Shaping a nanobody against the ribonuclease VapC

This site on the bacterial ribonuclease VapC posed a problem of mixed chemistry. Its helices presented hydrophobic side chains close to acidic and basic ones. Covering greasy surface is generally favorable, but stripping water from a charge is costly unless a polar partner takes its place, and a binder had to manage both at once.

The target sequence was: MIIADTNIFLAVLLEEPEREALIRLTSGEIVVAPEVLPYEMGNALSALVKKGRIVEDDAGRVLHYARQIPVQLKPVDIAVALSIAVSAGIYAYDAYFIQTALSFRCPLLTLDRRMRQVAQEVGVEVMEVVL

The starting binder, a nanobody of 123 residues, was: EVQLLESGGGEVQPGGSLRLSCAASGFTVSSYYMSWYRQAPGKQREWVSVISFLGRTRYAESVKGRFTISRDNAKNTLYLQMSSLRAEDTAVYYCVRLPPILLGISVGGETYWGQGTLVTVKP

Predicted complex (target, then binder):
């Protein structure tokens, strides 16, 4: 069981250099995320279109394939997550993933250095991504 | 209802060119990973090329620079342009719809294979 950050999903779906490593690392694992994941995906895709990094048709295809990833969406203890976010100076959305990893005692998979640091500080195992 | 119908195979001289076509029905080609595989007599099937739903292409090292995968979304058709053909390219070529390979436990659908089209490169 692995908690995957939003950037993990995007790296696979947008065919970033990390794609193959992430597929290997998660192979045969149950992927878990907080319930906010679909909304973060939508927000991230819209931002990429606005920045001209992808076109609108590609964003639609990415979302279509994102829905085919078998993800267990879990409710979050918002009070605990908010405490983490305020204490570490990170956004609450990032803390939801860290809190989910704490709640299920599962390793966190993220490409974000700040999330890795905060997760380690609160006792969450963070998976290493080697290209 | 998924069907993949290959055409364009035949006999060709070394150094020649052929264009394979794969007419797809029951789904939209541009929404899937589409691939070409080949099987030479007495050998296992081997991967040749793939085009992703984002239109990115990859090739087996043995065909890189000589083969080009493409698609025509209006005709719902996949292509393989083969050039600088060699005797070792002699095989039955298959059009393939791949299940998505994504994170975690793969819940991908079936791999769909066409019937194949024979390419013979004469010595």
């Amino acid at each position: 069981m692995i908690i995957a950050d939003t950037n993990i999903f995007l790296a696979v779906l947008l065919e970033e250099p990390e794609r193959e490593a992430l597929i290997r690392l998660t192979s045969g694992e149950i992927v878990v995320a907080p319930e906010v994941l679909p909304y973060e995906m939508g927000n991230a895709l819209s931002a990429l279109v606005k920045k001209g990094r992808i076109v609108e048709d590609d964003a639609g295809r990415v979302l279509h394939y994102a829905r085919q990833i078998p993800v267990q969406l879990k409710p979050v203890d918002i009070a605990v997550a908010l405490s983490i976010a305020v204490s570490a100076g990170i956004y609450a959305y990032d803390a939801y993933f860290i809190q989910t990893a704490l709640s299920f005692r599962c390793p966190l998979l993220t490409l974000d250095r700040r999330m890795r640091q905060v997760a380690q500080e609160v006792g969450v195992e963070v998976m290493e991504v080697v290209l | 209802e998924v069907q993949l119908l290959e055409s364009g195979g035949g006999e060709v001289q070394p150094g020649g060119s052929l264009r394979l076509s794969c007419a797809a029905s029951g789904f939209t080609v541009s929404s899937y990973y589409m691939s070409w595989y080949r099987q030479a007599p007495g050998k296992q099937r081997e991967w040749v090329s793939v085009i992703s739903f984002l239109g990115r292409t990859r090739y087996a090292e043995s065909v890189k620079g000589r083969f080009t995968i493409s698609r025509d979304n209006a005709k719902n058709t996949l292509y393989l342009q083969m050039s600088s053909l060699r005797a070792e390219d002699t095989a039955v070529y298959y059009c393939v719809r791949l299940p998505p390979i994504l994170l975690g436990i793969s819940v991908g659908g079936e791999t769909y294979w066409g019937q194949g089209t024979l390419v013979t490169v004469k010595p």

Residues are numbered sequentially along each chain, not by an antibody scheme, and CDR1 to CDR3 are the nanobody's binding loops. All structures were modeled, so every binding effect is a prediction, not a measurement. Each variant carried binder substitutions made on the best design so far, called the current lead.

The first variant combined F53Y in CDR2 with I105V in CDR3. F53 had rested against target R61, V62 and Y65, and I105 against target G28 and E29. The upshot was about the same predicted binding, so the starting design stayed. The tyrosine added a hydrogen bond to the backbone of target L13, while the valine kept a backbone bond to target E29 but lost the packing. Gain and loss may have cancelled.

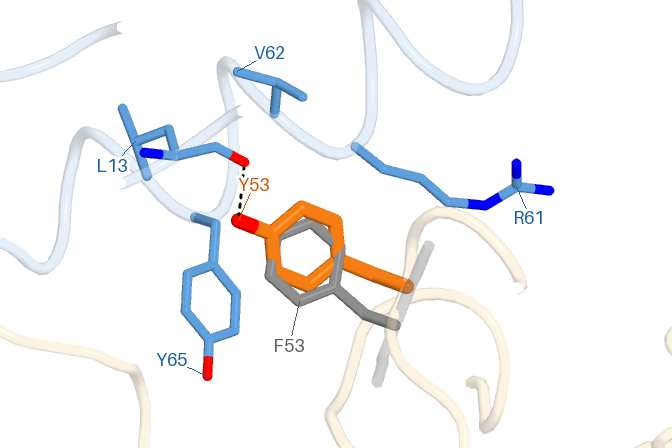
F53Y is shown with target L13, R61, V62 and Y65, with the old side chain gray, the new one orange and target residues blue. Here and below, any dashes link polar atoms that lie close in one sampled model; only those that persist from model to model count as bonds in the text.

Next came L103I, G104H and V107T in CDR3. L103 had nestled among target I8, F9, V12, L22, T26 and I69, the G104 backbone had hydrogen-bonded to target T26, and V107 had touched target P70. Judged against the current lead, the predicted hold was far looser. No reliable bound arrangement emerged, so crowding around that hydrophobic patch was only a possible explanation.

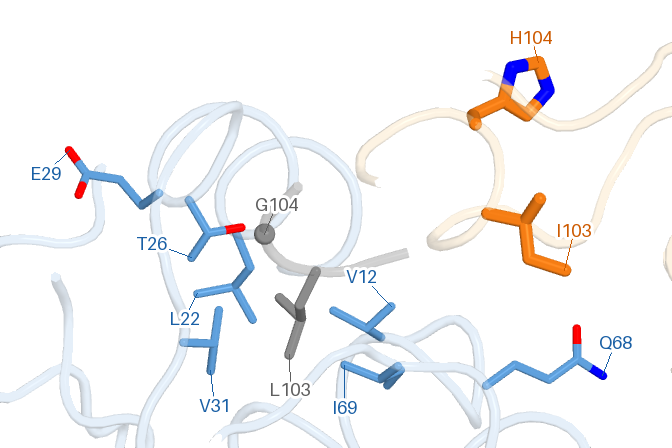
L103I and G104H are laid onto the earlier design's pose, near target V12, L22, T26 and I69.

F53L and G104L replaced the ring lying on target R61, V62 and Y65 and the glycine bonded to target T26. Predicted affinity fell far below that of the current lead, and the binder could not be placed with confidence. Losing either the broad ring or glycine's backbone freedom might have been responsible.

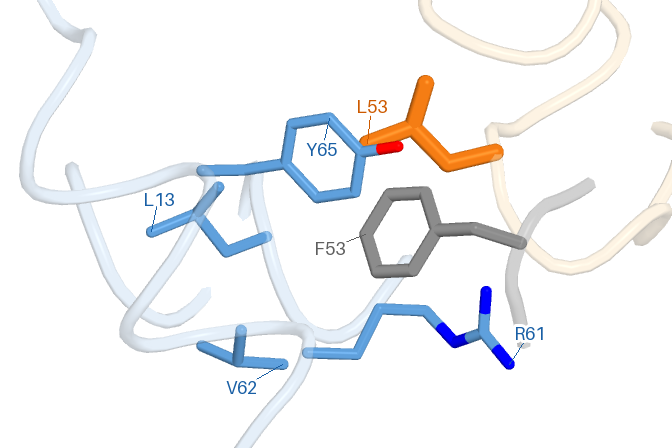
F53L is shown with target L13, R61, V62 and Y65.

L54K and R56K put two lysines into CDR2. L54 had touched target L14, E15 and D58, while R56 had hydrogen-bonded to the backbone of target L14 and E15 and formed a salt bridge with E15. The computed binding outlook was strongly negative. Without a trustworthy pose the cause stayed open, but adding positive charge near target acids was evidently no guarantee of a gain.

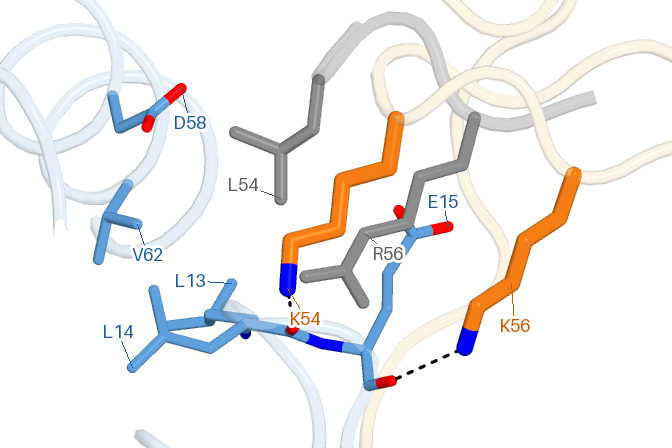
L54K and R56K appear beside target L14, E15 and D58.

S30R, F53Y and I101P changed all three loops. S30 had only grazed target R61, F53 had lain on target R61, V62 and Y65, and I101 had contacted target R19 and I23. In the calculations, the trio appeared to boost binding, and it became the current lead. R30 formed a salt bridge with target D58 and leaned on target R61 despite their like charge. Y53 hydrogen-bonded to the target L13 backbone and, through its own backbone, to target R61, while P101 kept the isoleucine's contacts. The new polar links plausibly helped, as might a stiffer CDR3.

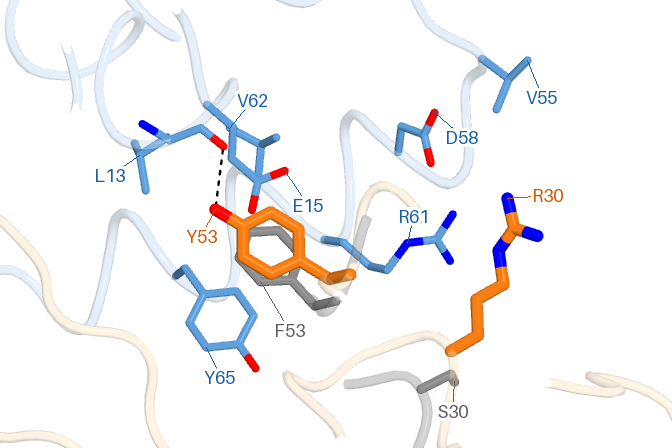
F53Y and S30R are shown with target L13, D58, R61 and Y65.

R30Q, Y33R and V107N followed. R30 had paired with target D58, Y33 in CDR1 had hydrogen-bonded to target E15 and R19, and V107 had brushed target Q68 and P70. The binder bearing these substitutions was predicted to stick far worse than the current lead. The salt bridge and both tyrosine bonds vanished, N107 found no steady partner, and binder P101 lost its contacts. R33 sat near the positive target R19, so repulsion probably compounded the losses.

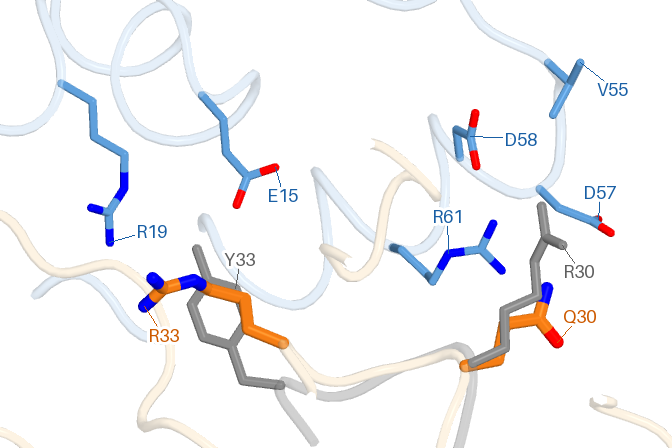
R30Q and Y33R appear with target E15, R19, D58 and R61.

P100L and L103F enlarged two CDR3 residues, the first lying on target Y65 and the second in the patch around target I8, F9 and V12. The result was far worse predicted binding. Both replacements kept most of those contacts, but binder Y33, P101 and G104 lost links to target R19, I23 and T26, respectively. The extra bulk may have displaced its neighbors.

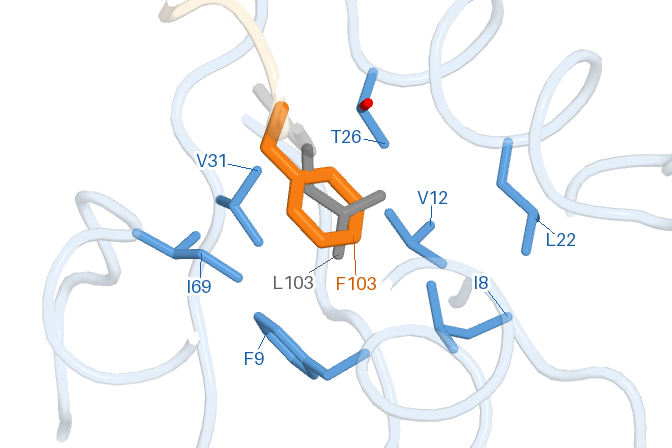
L103F is shown among target I8, F9, V12, T26 and I69.

Y33K, S52H and Y53R replaced three hydroxyl-bearing residues. Y33 had hydrogen-bonded to target E15 and R19, S52 to target E15, and Y53 had engaged target L13, R61 and Y65. Compared with the current lead, the modeled grip was far looser. No dependable pose was found, though placing positive charges near the target's arginines could have been costly.

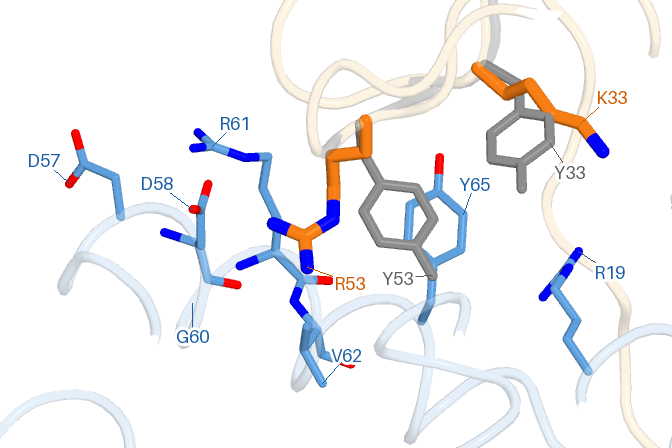
Y53R and Y33K are laid onto the earlier design's pose, near target R19, D58, R61 and Y65.

S52T and P100I altered the CDR2 serine bonded to target E15 and the CDR3 proline on target Y65. Predicted affinity increased, and this variant became the current lead. T52 kept the hydrogen bond and also pressed against target E15, as did binder Y33. I100 stayed on target Y65, and binder L102 gained contact with target L13 and Y65, although some CDR3 contacts further along were lost. Added packing around a preserved hydrogen bond was a plausible reason, but neither substitution was tested alone.

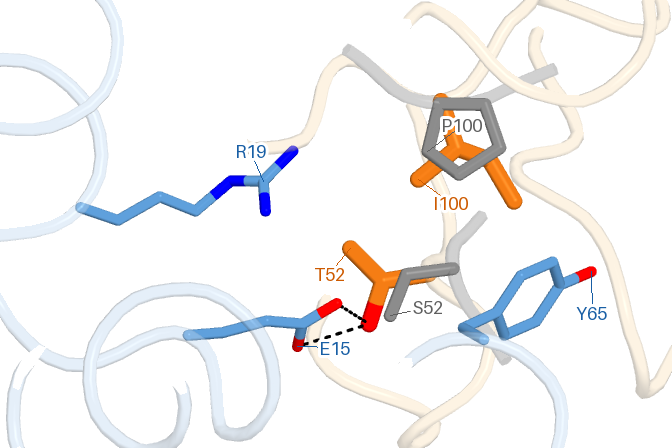
P100I and S52T appear with target E15, R19 and Y65.

R56K then returned, paired with E110P in CDR3. R56 had held target L14 and E15 by their backbone and E15 by a salt bridge, whereas E110 had no lasting target contact. The computed outlook for binding was positive, and both substitutions were carried forward. K56 kept the hydrogen bonds and packing but lost the salt bridge, and P110 found no partner, so the contacts did not explain the gain. Proline may have steadied the loop. The result also cast suspicion on L54K in the earlier lysine pair.

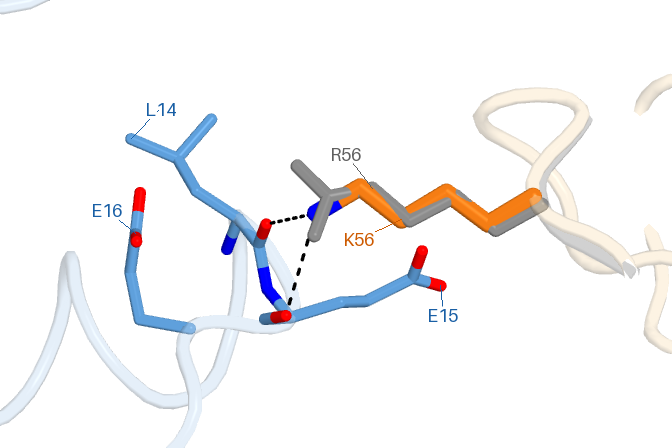
R56K is shown beside target L14, E15 and E16.

R30H, Y33E and L54W came next. R30 by now had paired with target D57, Y33 had bonded to target E15, and L54 had lain against target L14, E15 and D58. According to the modeling, the set appeared to compromise binding. W54 reached target V62 and the L13 backbone, but H30 lacked the salt bridge and binder T52 let go of target E15. E33 also sat near that acid, probably repelling it.

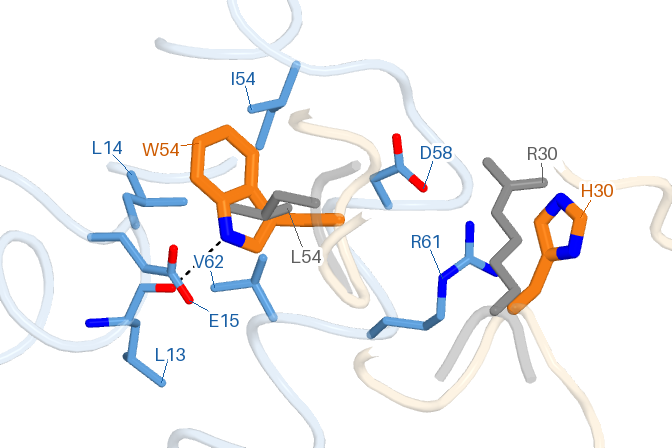
L54W and R30H appear with target L13, E15, D58, R61 and V62.

R30Y, S31F and L54G changed the arginine paired with target D57, the CDR1 serine whose backbone bonded to target Y65, and the leucine on target L14, E15 and D58. This binder was expected to stick less well than the current lead. F31 added packing against target R61 and H64, and the G54 backbone bonded to target E15. These gains apparently did not repay the lost salt bridge and leucine packing.

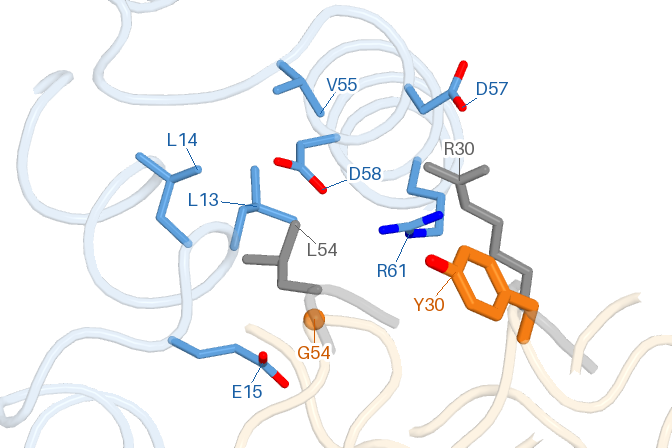
R30Y and L54G are shown with target L14, E15, D57, D58 and R61.

In the variant with Y32E, Y33F and L54P, Y32 had only skimmed target Y65, Y33 had bonded to target E15, and L54 had covered target L14, E15 and D58. Here the prediction was far worse binding. E32 remained marginal, F33 touched target E15 and R19 without a hydrogen bond, and P54 scarcely reached the target. Binder R30 also lost its salt bridge, so several losses probably added up.

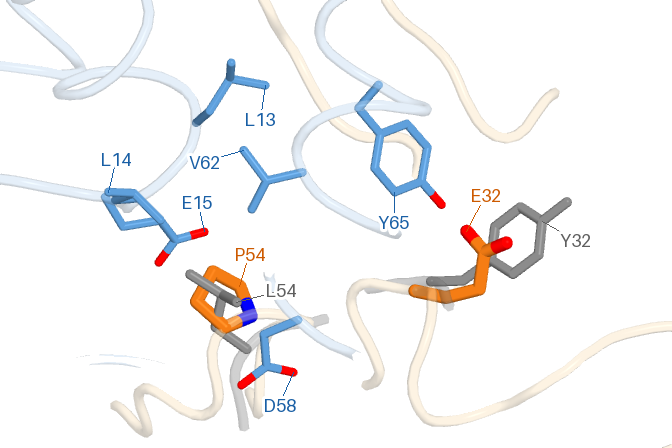
L54P and Y32E appear with target L14, E15, D58 and Y65.

K56R and P101I restored two starting residues, alongside S106T in CDR3. K56 had bonded to target L14 and E15, P101 to target R19, and S106 had no regular partner. Set against the current lead, the predicted hold was neither firmer nor looser, and the lead stayed. R56 regained the salt bridge to target E15, I101 touched target I23, and T106 remained free. Positions 56 and 101 thus seemed to tolerate either residue.

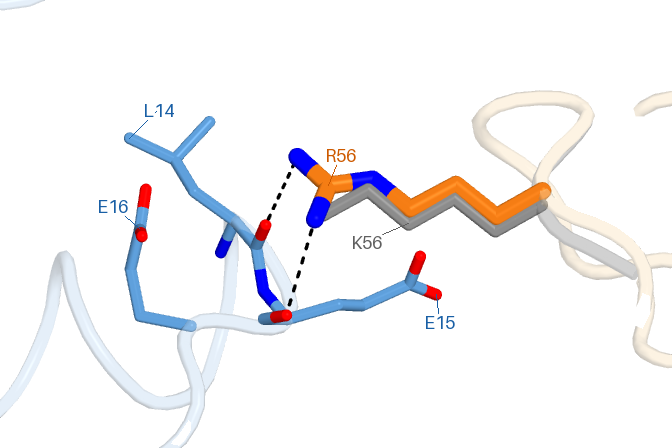
K56R is shown beside target L14, E15 and E16.

L54Y and V107A enlarged the leucine on target L14, E15 and D58 and trimmed a valine now resting on target Y65 and Q68. Computed affinity decreased relative to the current lead. Y54 hydrogen-bonded to the backbone of target L14 and E15, but binder T52 lost its hold on E15 and A107 no longer reached target Q68. As with tryptophan, a large ring at position 54 may have disturbed its neighbors.

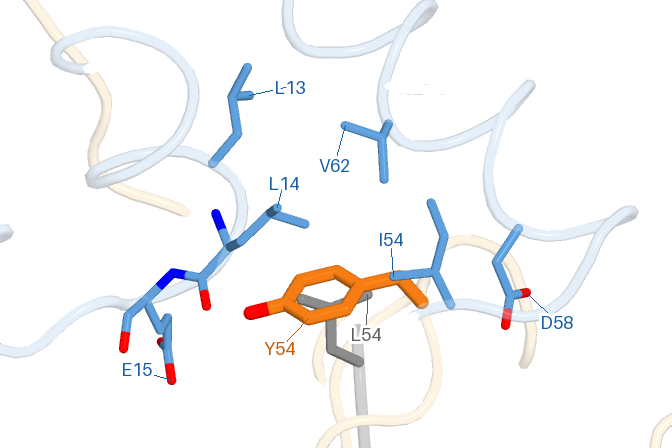
L54Y appears among target L14, E15, D58 and V62.

Y53F and L103W removed the hydroxyl near the target L13 backbone and enlarged the leucine on target I8, F9, V12 and T26. The predicted binding outlook was strongly unfavorable. F53 kept its packing but lost the hydrogen bonds. W103 reached further, to target V31 and I69, yet binder Y33, L54 and L102 each lost packing. Echoing L103F, this suggested that a large ring in the patch unsettled the rest of the interface.

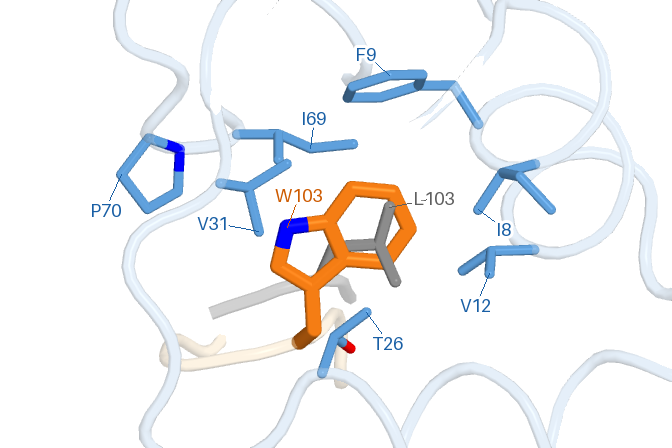
L103W is shown among target I8, F9, V12, T26, V31 and I69.

R30Y, Y32W and T52H replaced the salt-bridge partner of target D57, a tyrosine at the fringe of target Y65, and the threonine bonded to target E15. In the models, the combination appeared to weaken binding. Y30 and W32 hardly met the target, and H52 lay against target E15 without a hydrogen bond. Losing those polar links was the likely cost.

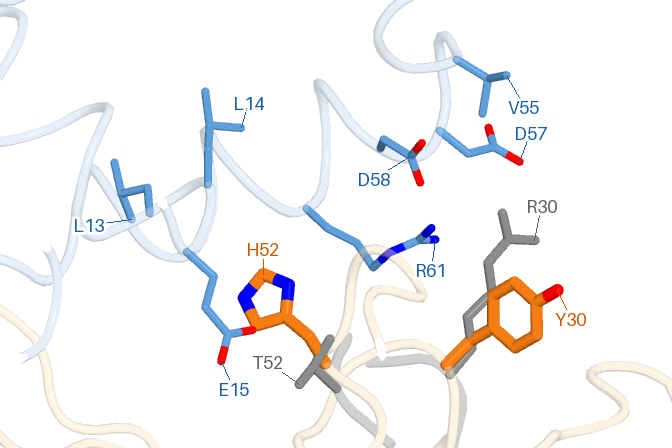
R30Y and T52H appear with target E15, D57, D58 and R61.

The best design overall carried S30R, S52T, F53Y, R56K, P100I, I101P and E110P. It was predicted to bind far better than the start, and its interface was modeled with confidence.

Its sequence was: EVQLLESGGGEVQPGGSLRLSCAASGFTVRSYYMSWYRQAPGKQREWVSVITYLGKTRYAESVKGRFTISRDNAKNTLYLQMSSLRAEDTAVYYCVRLPIPLLGISVGGPTYWGQGTLVTVKP

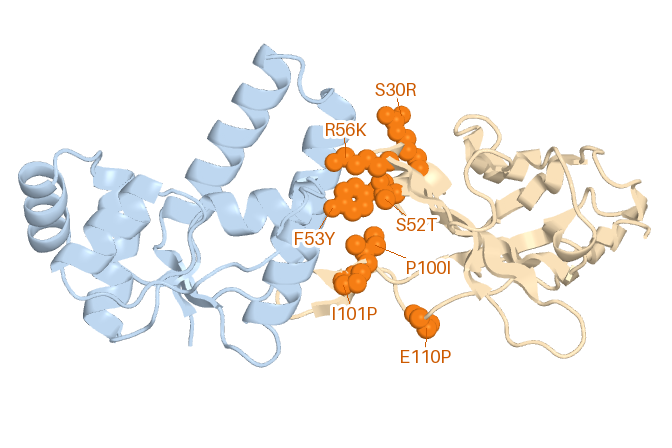
The whole final complex is shown with the target pale blue, the binder pale orange and side chains that differ from the start as orange spheres.

Because substitutions always came in groups, the preferences of single positions remained inferences. On the hydrophobic side, the predictions favored an aliphatic CDR3, with L103 against target I8, F9, V12 and T26, and I100, L102 and V107 around target Y65. Variants with an aromatic residue at binder position 103, or a replacement for G104, fared far worse.

On the polar side, the predictions favored surrounding target E15 with hydroxyls at binder positions 33 and 52, leucine at 54, and lysine or arginine at 56. They also favored tyrosine at binder position 53, reaching the target L13 backbone, and arginine at 30, beside target D57 or D58. They argued against either charge at binder position 33, which faced both target E15 and R19, and against bulk that won new contacts at the expense of existing hydrogen bonds.